The target is a DUF4143 domain-containing protein from Lachnospiraceae.

Target sequence: MSLLLVDKPSALLENAVAVYLKRRFGEEVYYFKSTQTGIDIDFFIPGEECAIQVAYSLETEEDRETKSLVSFAEKTKGIRRLIIVTNEGERTITKDGLTIEVIPAYKFILGAAF

Starting minibinder sequence: MDYSLELIARLAAARFPASIDGYRFVRQSVVEIAPDVFLVSATYRSRDGRTRVRSRIYRVDRNR

The predicted pose of the binder on its target:
């Protein structure tokens, strides 16, 4: 993976989040995917019981990002935190009885969630 | 198909070294490749961009 050579805003955002999470949690951060359910989680941190998606903008992607997080939480016992890291915007989304924190990247990499 | 966090944590705890032959650890992944069959992988990169992967396959028997 050549993250350092990609100049797309979404790839740069995900890389910044990845670097922060690796520094904070080391080897206990995972990409999760299921070919059976289609669930795709950018960052899963079992020790924090947390699943994180990175989305540069939620204008068109909110339904997809939130559905993936909700599906993961419904199928993974013990998940307590669902986070979307975005370029900008800060709010809370409630979906299917679950709370999703939307946090702007600049706050996230300064430790706003952890 | 339902996952338990404990099961996924056990699969994710398959530890991989921080480096192999000068390749540095990049990420770990857990991929369900078939019902109850998980591919746990670590990806490594050399300075010049070459890639190496180490993998383990876990089959979970819910009636164990």

All structures and changes in binding described here come from prediction, not measurement.

## Step 1: A12R

What does A12R do in the binder's first helix? It is expected to enhance affinity greatly. Ala12 rests against the target's Tyr30 and makes a backbone hydrogen bond to it, whereas Arg12 lies against the target's Pro46 and Gly47. The binder's Leu11 now meets Tyr30 and Pro46, though its Ile8 loses the target's Phe44. The longer side chain may help seat the helix on this nonpolar patch. A12R enters the working design.

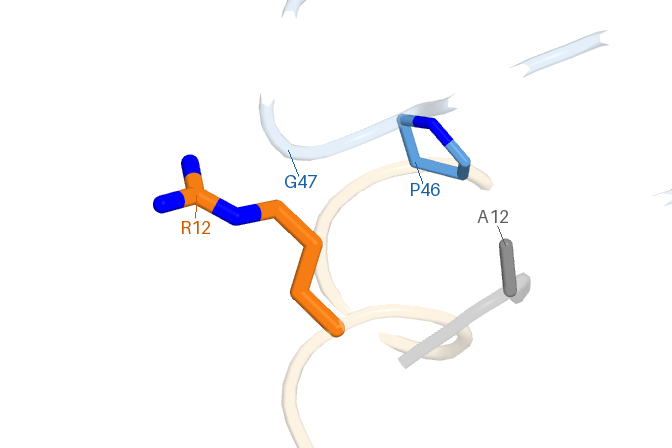
A12R beside the target's Pro46 and Gly47, with the old side chain gray, the new one orange and target residues blue. Dashes in these pictures mark polar contacts in a single prediction; the text goes by what most predictions agree on, which may be fewer bonds.

## Step 2: E6G

How does E6G, in the loop before that helix, affect binding? The modelled interface improves greatly. Neither Glu6 nor Gly6 has a lasting contact with the target, so the effect seems indirect. The binder's Ile8 gains contact with the target's Phe44 and Gly78, and Leu11 also reaches Phe44 while losing a backbone hydrogen bond to the target's Tyr30. Glycine's flexibility may let the helix settle more closely. E6G is carried forward.

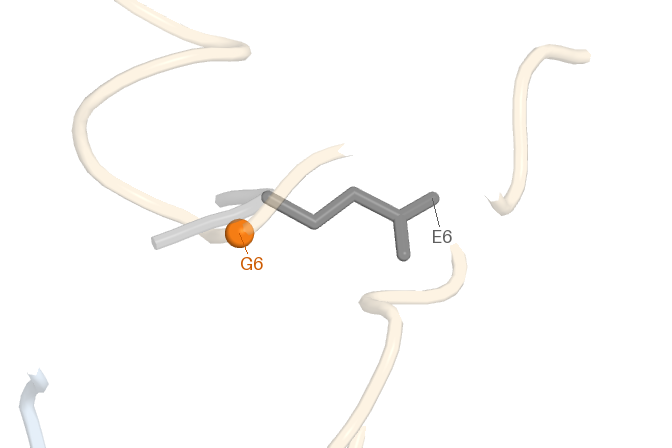
E6G, with no target residue close enough to draw.

## Step 3: P35N

Does P35N, just past the binder's first strand, make a difference? Predicted affinity stays about the same. Pro35 leans on the target's Gln36, and Asn35 only grazes it, which suggests that this contact contributes little. The working design keeps proline.

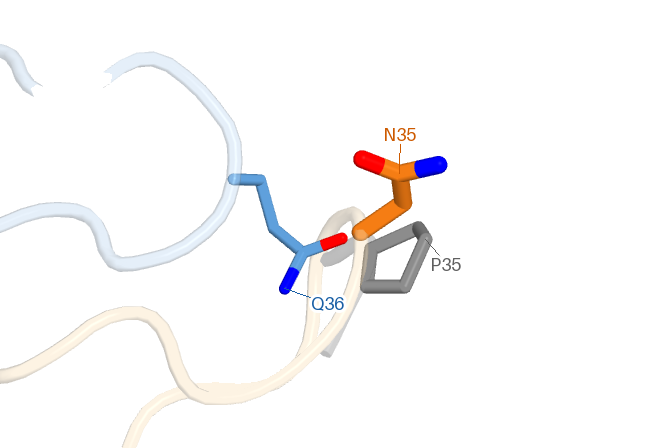
P35N beside the target's Gln36.

## Step 4: L11Y

What follows from L11Y in the first helix? The change is computed to be highly unfavorable. Leu11 nestles among the target's Tyr30, Phe44 and Pro46, but Tyr11 keeps no consistent contact, and the binder moves. Its Arg12 loses the target's Gly47 and forms a salt bridge with the target's Glu28. A larger, rigid ring with a polar tip probably cannot fit where leucine does, so Leu11 stays.

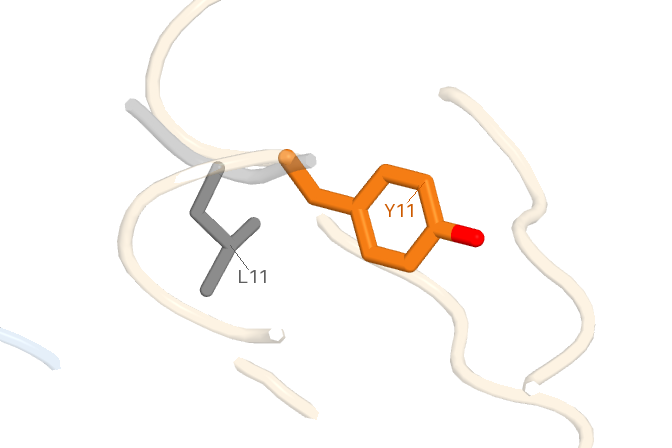
L11Y, with no target residue near enough to show.

## Step 5: E32K

What happens with E32K, a charge reversal in the first strand? The modelled interface deteriorates sharply. The binder's Glu32 pairs its backbone with the target's Lys33 and Thr35, hydrogen bonds to Ser34 and lies against Ser34 and Gln36. With Lys32, no reliable binding arrangement emerges. Lysine's side chain cannot accept hydrogen bonds as glutamate's can, and its charge may be unwelcome near the target's Lys33. Glutamate is retained.

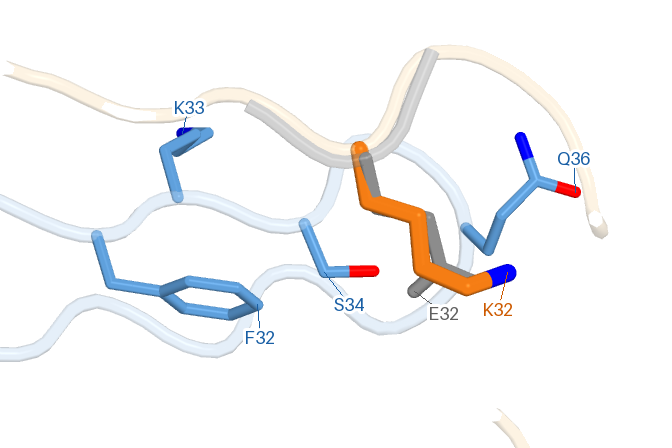
E32K with the target's Phe32, Lys33, Ser34 and Gln36.

## Step 6: I8L

How does I8L, a swap of isomers in the first helix, fare? It is expected to reduce affinity greatly. Ile8 contacts the target's Phe44, Pro46, Glu49, Thr76, Gly78 and Ile79, of which Leu8 keeps only Phe44 and Pro46. The binder's Leu11 and Arg12 also lose Pro46. Leucine branches farther from the backbone than isoleucine, so shape seems to matter here as well as hydrophobicity. Ile8 remains.

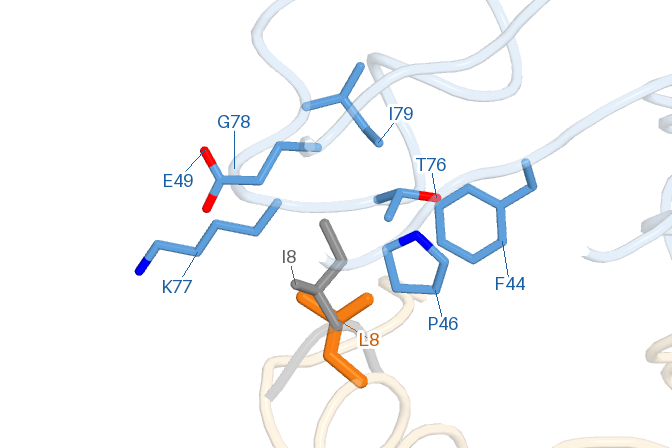
I8L among the target's Phe44, Pro46, Glu49, Thr76, Gly78 and Ile79.

## Step 7: R12Y and A34Q

What comes of pairing R12Y in the first helix with A34Q in the first strand? Together they are computed to be highly unfavorable. Beforehand, Arg12 lies against the target's Pro46 and Gly47, while Ala34 merely brushes its Thr35 and Gln36. Afterward, the binder cannot be placed with confidence. A rigid ring may fit poorly at position 12, but the two effects cannot be separated. Neither change is kept.

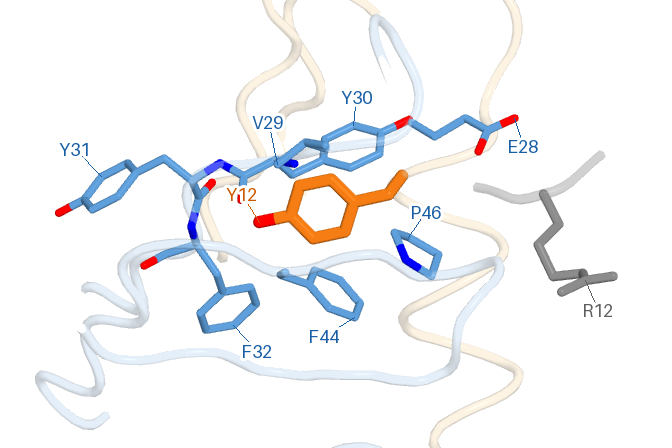
R12Y overlaid on the earlier design's pose, with target residues including Tyr30, Phe44 and Pro46.

## Step 8: R12M and V31I

And R12M combined with V31I in the first strand? The modelled interface deteriorates greatly. Met12 touches the target's Pro46 and Gly47 as arginine does, and Ile31, like valine, only skims its Lys33 and Thr35. The binder's Ile8 loses the target's Gly78, but such similar contacts hardly explain the result. Arginine's charge could matter, as could the added bulk at position 31. The working design is unchanged.

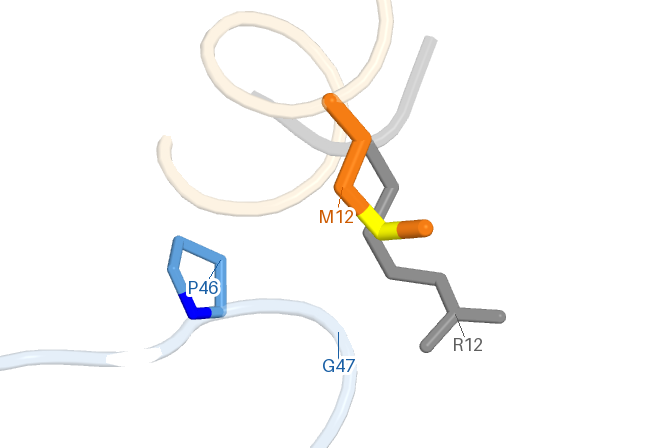
R12M beside the target's Pro46 and Gly47.

## Step 9: V31Q and I33S

What is the effect of V31Q and I33S, both in the first strand? The pair is expected to reduce affinity. Gln31 makes fuller contact with the target's Thr35 than Val31 does, and Ser33 preserves Ile33's backbone hydrogen bond to the target's Gln36, so the contacts do not account for the decline. Valine and isoleucine both favor strands, and replacing them may loosen this one. Both original residues stay.

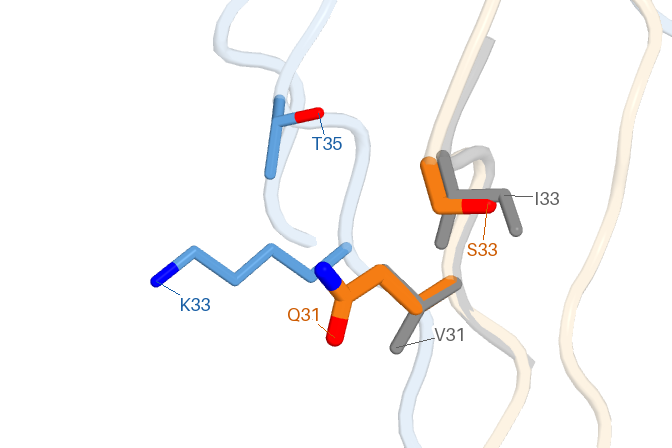
V31Q and I33S with the target's Lys33 and Thr35.

## Step 10: V30Q

How does V30Q, in the same strand, turn out? It is computed to be strongly unfavorable. The binder's Val30 sits against the target's Tyr30 and Phe32, and its backbone pairs with the target's Tyr31 and Lys33. Gln30 leaves the model without a dependable complex. A polar amide is probably a poor substitute for a compact hydrophobic group beside these rings. Valine is kept.

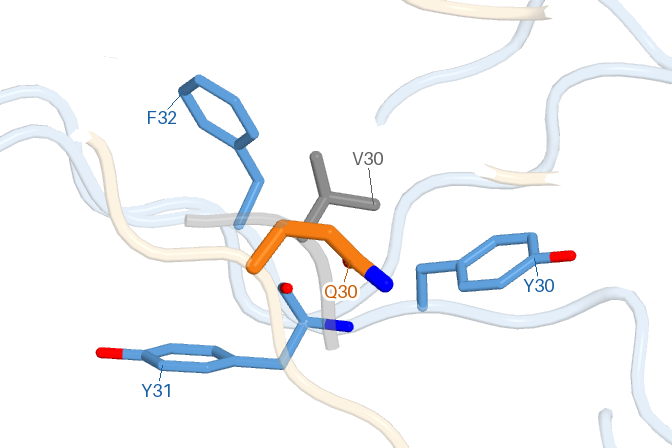
V30Q beside the target's Tyr30, Tyr31 and Phe32.

## Step 11: Q28A and F38M

What do Q28A in the first strand and F38M in the second do together? They are expected to enhance affinity. Ala28 gives up Gln28's hydrogen bonds to the backbone of the target's Glu27 and Val29, yet keeps its contact with Tyr30 and its backbone pairing with Tyr31. Met38 has only a glancing contact with the target's Phe32, which Phe38 rests against.

Elsewhere, the binder's Leu7 reaches the target's Thr76 as Ile8 leaves it, Phe16 meets the target's Tyr30, and Phe25 makes a backbone hydrogen bond to the target's Lys22. The salt bridge from the binder's Arg15 to the target's Glu28 disappears. Smaller side chains may allow a closer overall fit, though neither change can be credited alone. Both join the working design.

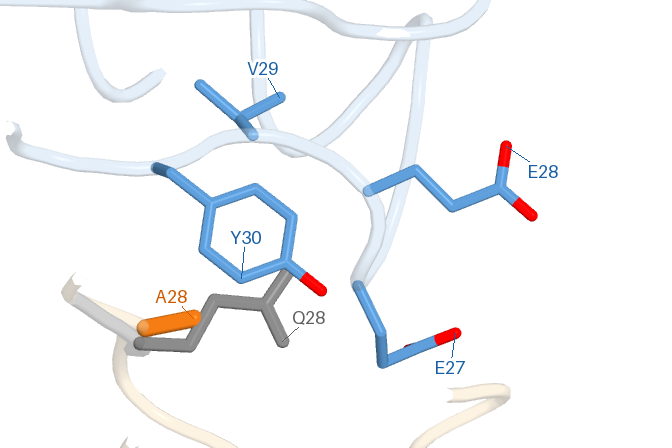
Q28A with the target's Glu27, Glu28, Val29 and Tyr30.

## Step 12: L11Y

How does L11Y behave in the updated working design? The modelled interface again deteriorates sharply. Tyr11 holds none of leucine's contacts with the target's Tyr30, Phe44 and Pro46. The binder repositions, and its Leu7 loses the target's Phe44 and Thr76. The mismatch apparently persists despite the altered strands, and leucine stays.

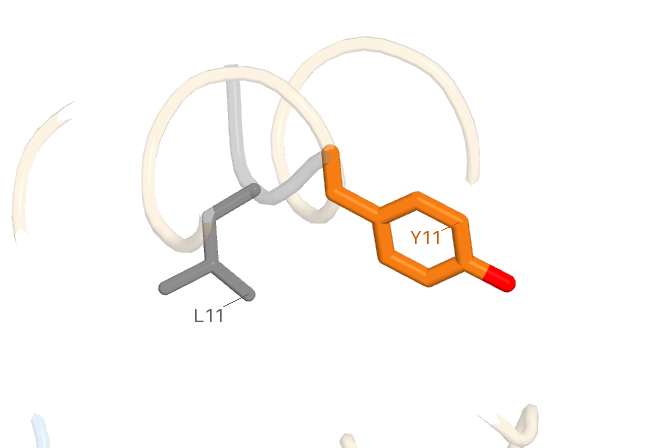
L11Y, with no target residue within drawing range.

## Step 13: L11Y and R64Q

What if L11Y comes with R64Q at the binder's C-terminus? A large drop in affinity is expected. Tyr11 again loses leucine's contacts, and Gln64 lacks Arg64's faint contact with the target's Lys77. The binder is displaced, with both Leu7 and Ile8 leaving the target's Phe44. Since L11Y alone is highly unfavorable in this design, it is probably the main cause. Neither change is adopted.

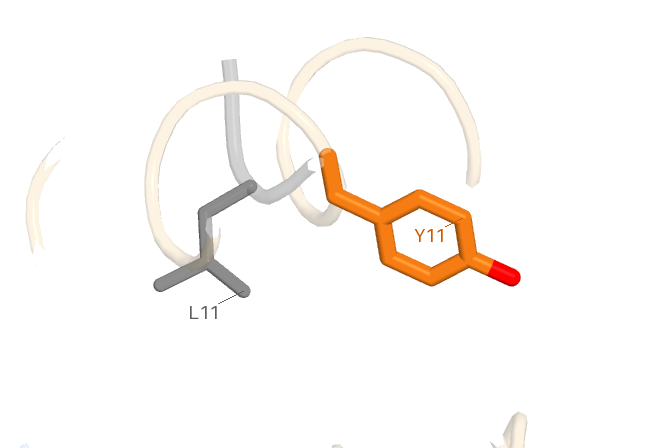
L11Y in the variant that also carries R64Q, with no target residue close enough to draw.

## Step 14: A34H

Does A34H, late in the first strand, alter binding? The change is computed to be roughly neutral. Ala34 lightly touches the target's Thr35 and Gln36, and His34 just brushes Gln36. There seems to be room for a larger residue but little for it to grip. This tolerance hints that R12Y caused the loss in step 7, although glutamine at 34 is never tested alone. Ala34 stays.

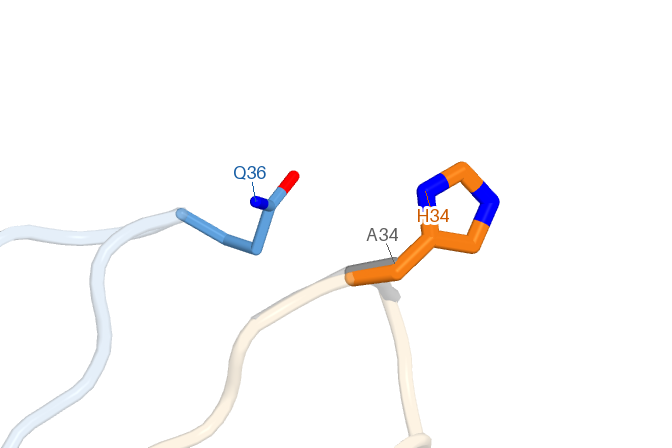
A34H beside the target's Gln36.

## Step 15: L7N and I8V

What results from L7N and I8V, neighbors in the first helix? The modelled interface deteriorates severely. Leu7 covers the target's Phe44 and Thr76, and Ile8 meets its Phe44, Pro46, Glu49 and Gly78. With Asn7 and Val8, the binder's position becomes uncertain. Asparagine is polar and valine is shorter than isoleucine, so either or both could weaken the hydrophobic contact around Phe44. The pair is set aside.

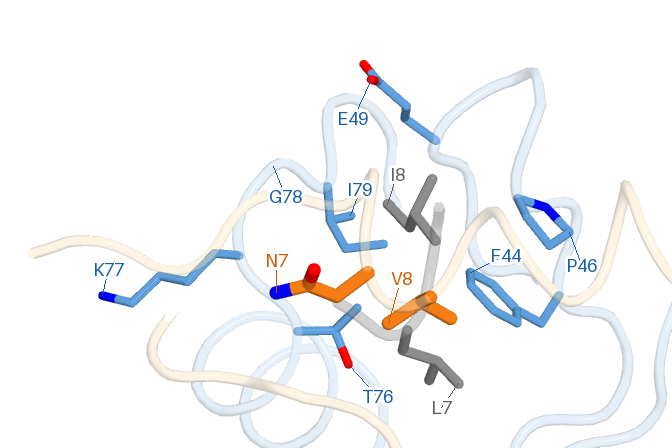
L7N and I8V with target residues including Phe44, Pro46, Glu49, Thr76 and Gly78.

## Step 16: P35L

What does P35L do in the loop after the first strand? Expected affinity is essentially unchanged. Leu35 makes only slight contact with the target's Gln36, on which proline rests. With polar asparagine and nonpolar leucine giving similar results, this position appears permissive. The working design retains Pro35.

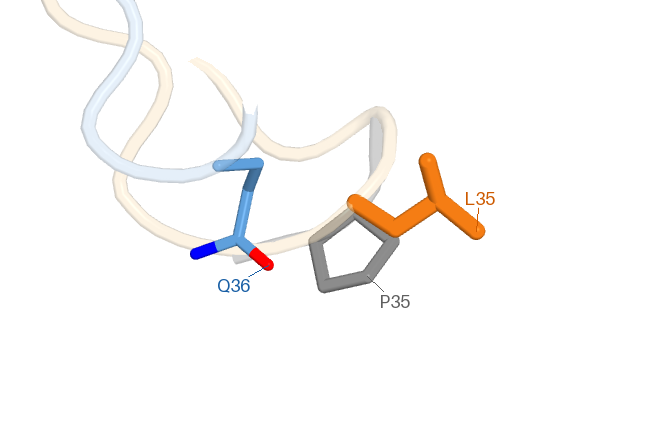
P35L next to the target's Gln36.

## Step 17: E32R

How does E32R fare in the first strand? It is computed to be highly unfavorable. Glu32 ties the binder to the target's stretch from Lys33 to Gln36, including a hydrogen bond to Ser34, whereas Arg32 yields no trustworthy placement. As with lysine, the cause may be the lost hydrogen bond acceptor, the positive charge or both. Glu32 stays.

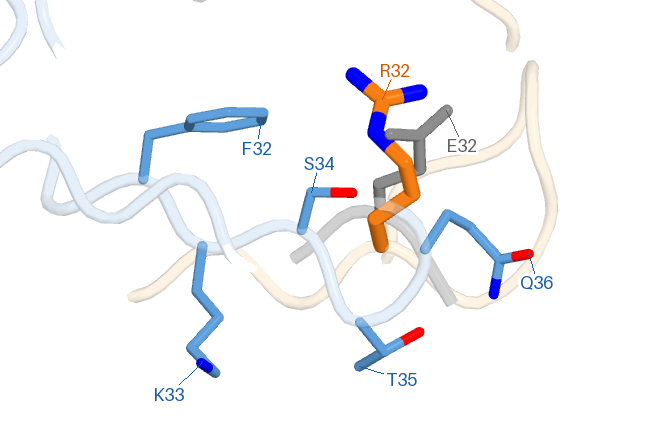
E32R overlaid on the earlier design's pose, with the target's Phe32, Lys33, Ser34, Thr35 and Gln36.

## What the target wants

The best design carries E6G, A12R, Q28A and F38M. Its interface is modelled with confidence, and its predicted affinity is far higher than that of the starting design.

Final sequence: MDYSLGLIARLRAARFPASIDGYRFVRASVVEIAPDVMLVSATYRSRDGRTRVRSRIYRVDRNR

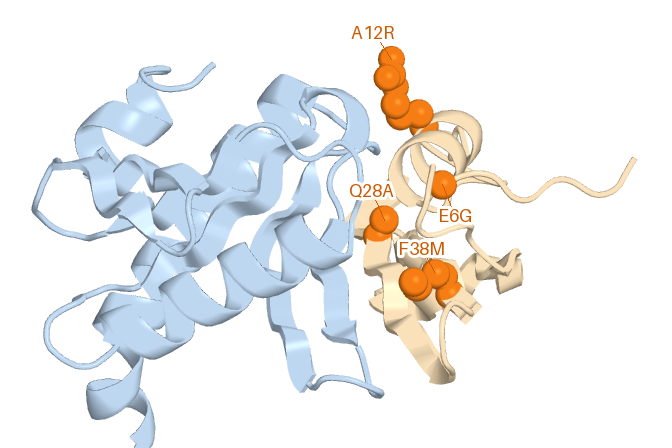
The final complex, with the target pale blue, the binder pale orange and side chains that differ from the start as orange spheres.

The predictions favor a binder helix fitted closely to the target's patch around Tyr30, Phe44 and Pro46. That means isoleucine rather than leucine at binder position 8, leucine rather than tyrosine at 11, and arginine at 12, lying against the target's Pro46 and Gly47. Leucine at 7 adds hydrophobic contact, though its contribution is not isolated. Glycine at 6 is favored without any steady contact of its own.

They also favor a binder strand whose backbone pairs with the target's Tyr31, Lys33 and Thr35. Binder position 30 suits a compact hydrophobic valine against the target's Tyr30 and Phe32, and position 32 suits a glutamate that hydrogen bonds to the target's Ser34. Alanine at 28 and methionine at 38 are supported as a pair, as is keeping valine at 31 and isoleucine at 33. Positions 34 and 35 appear more forgiving.

The clearest things to avoid, by these predictions, are a reshaped side chain at binder position 8, a bulky tyrosine at 11, a polar glutamine at 30 and a positive charge at 32.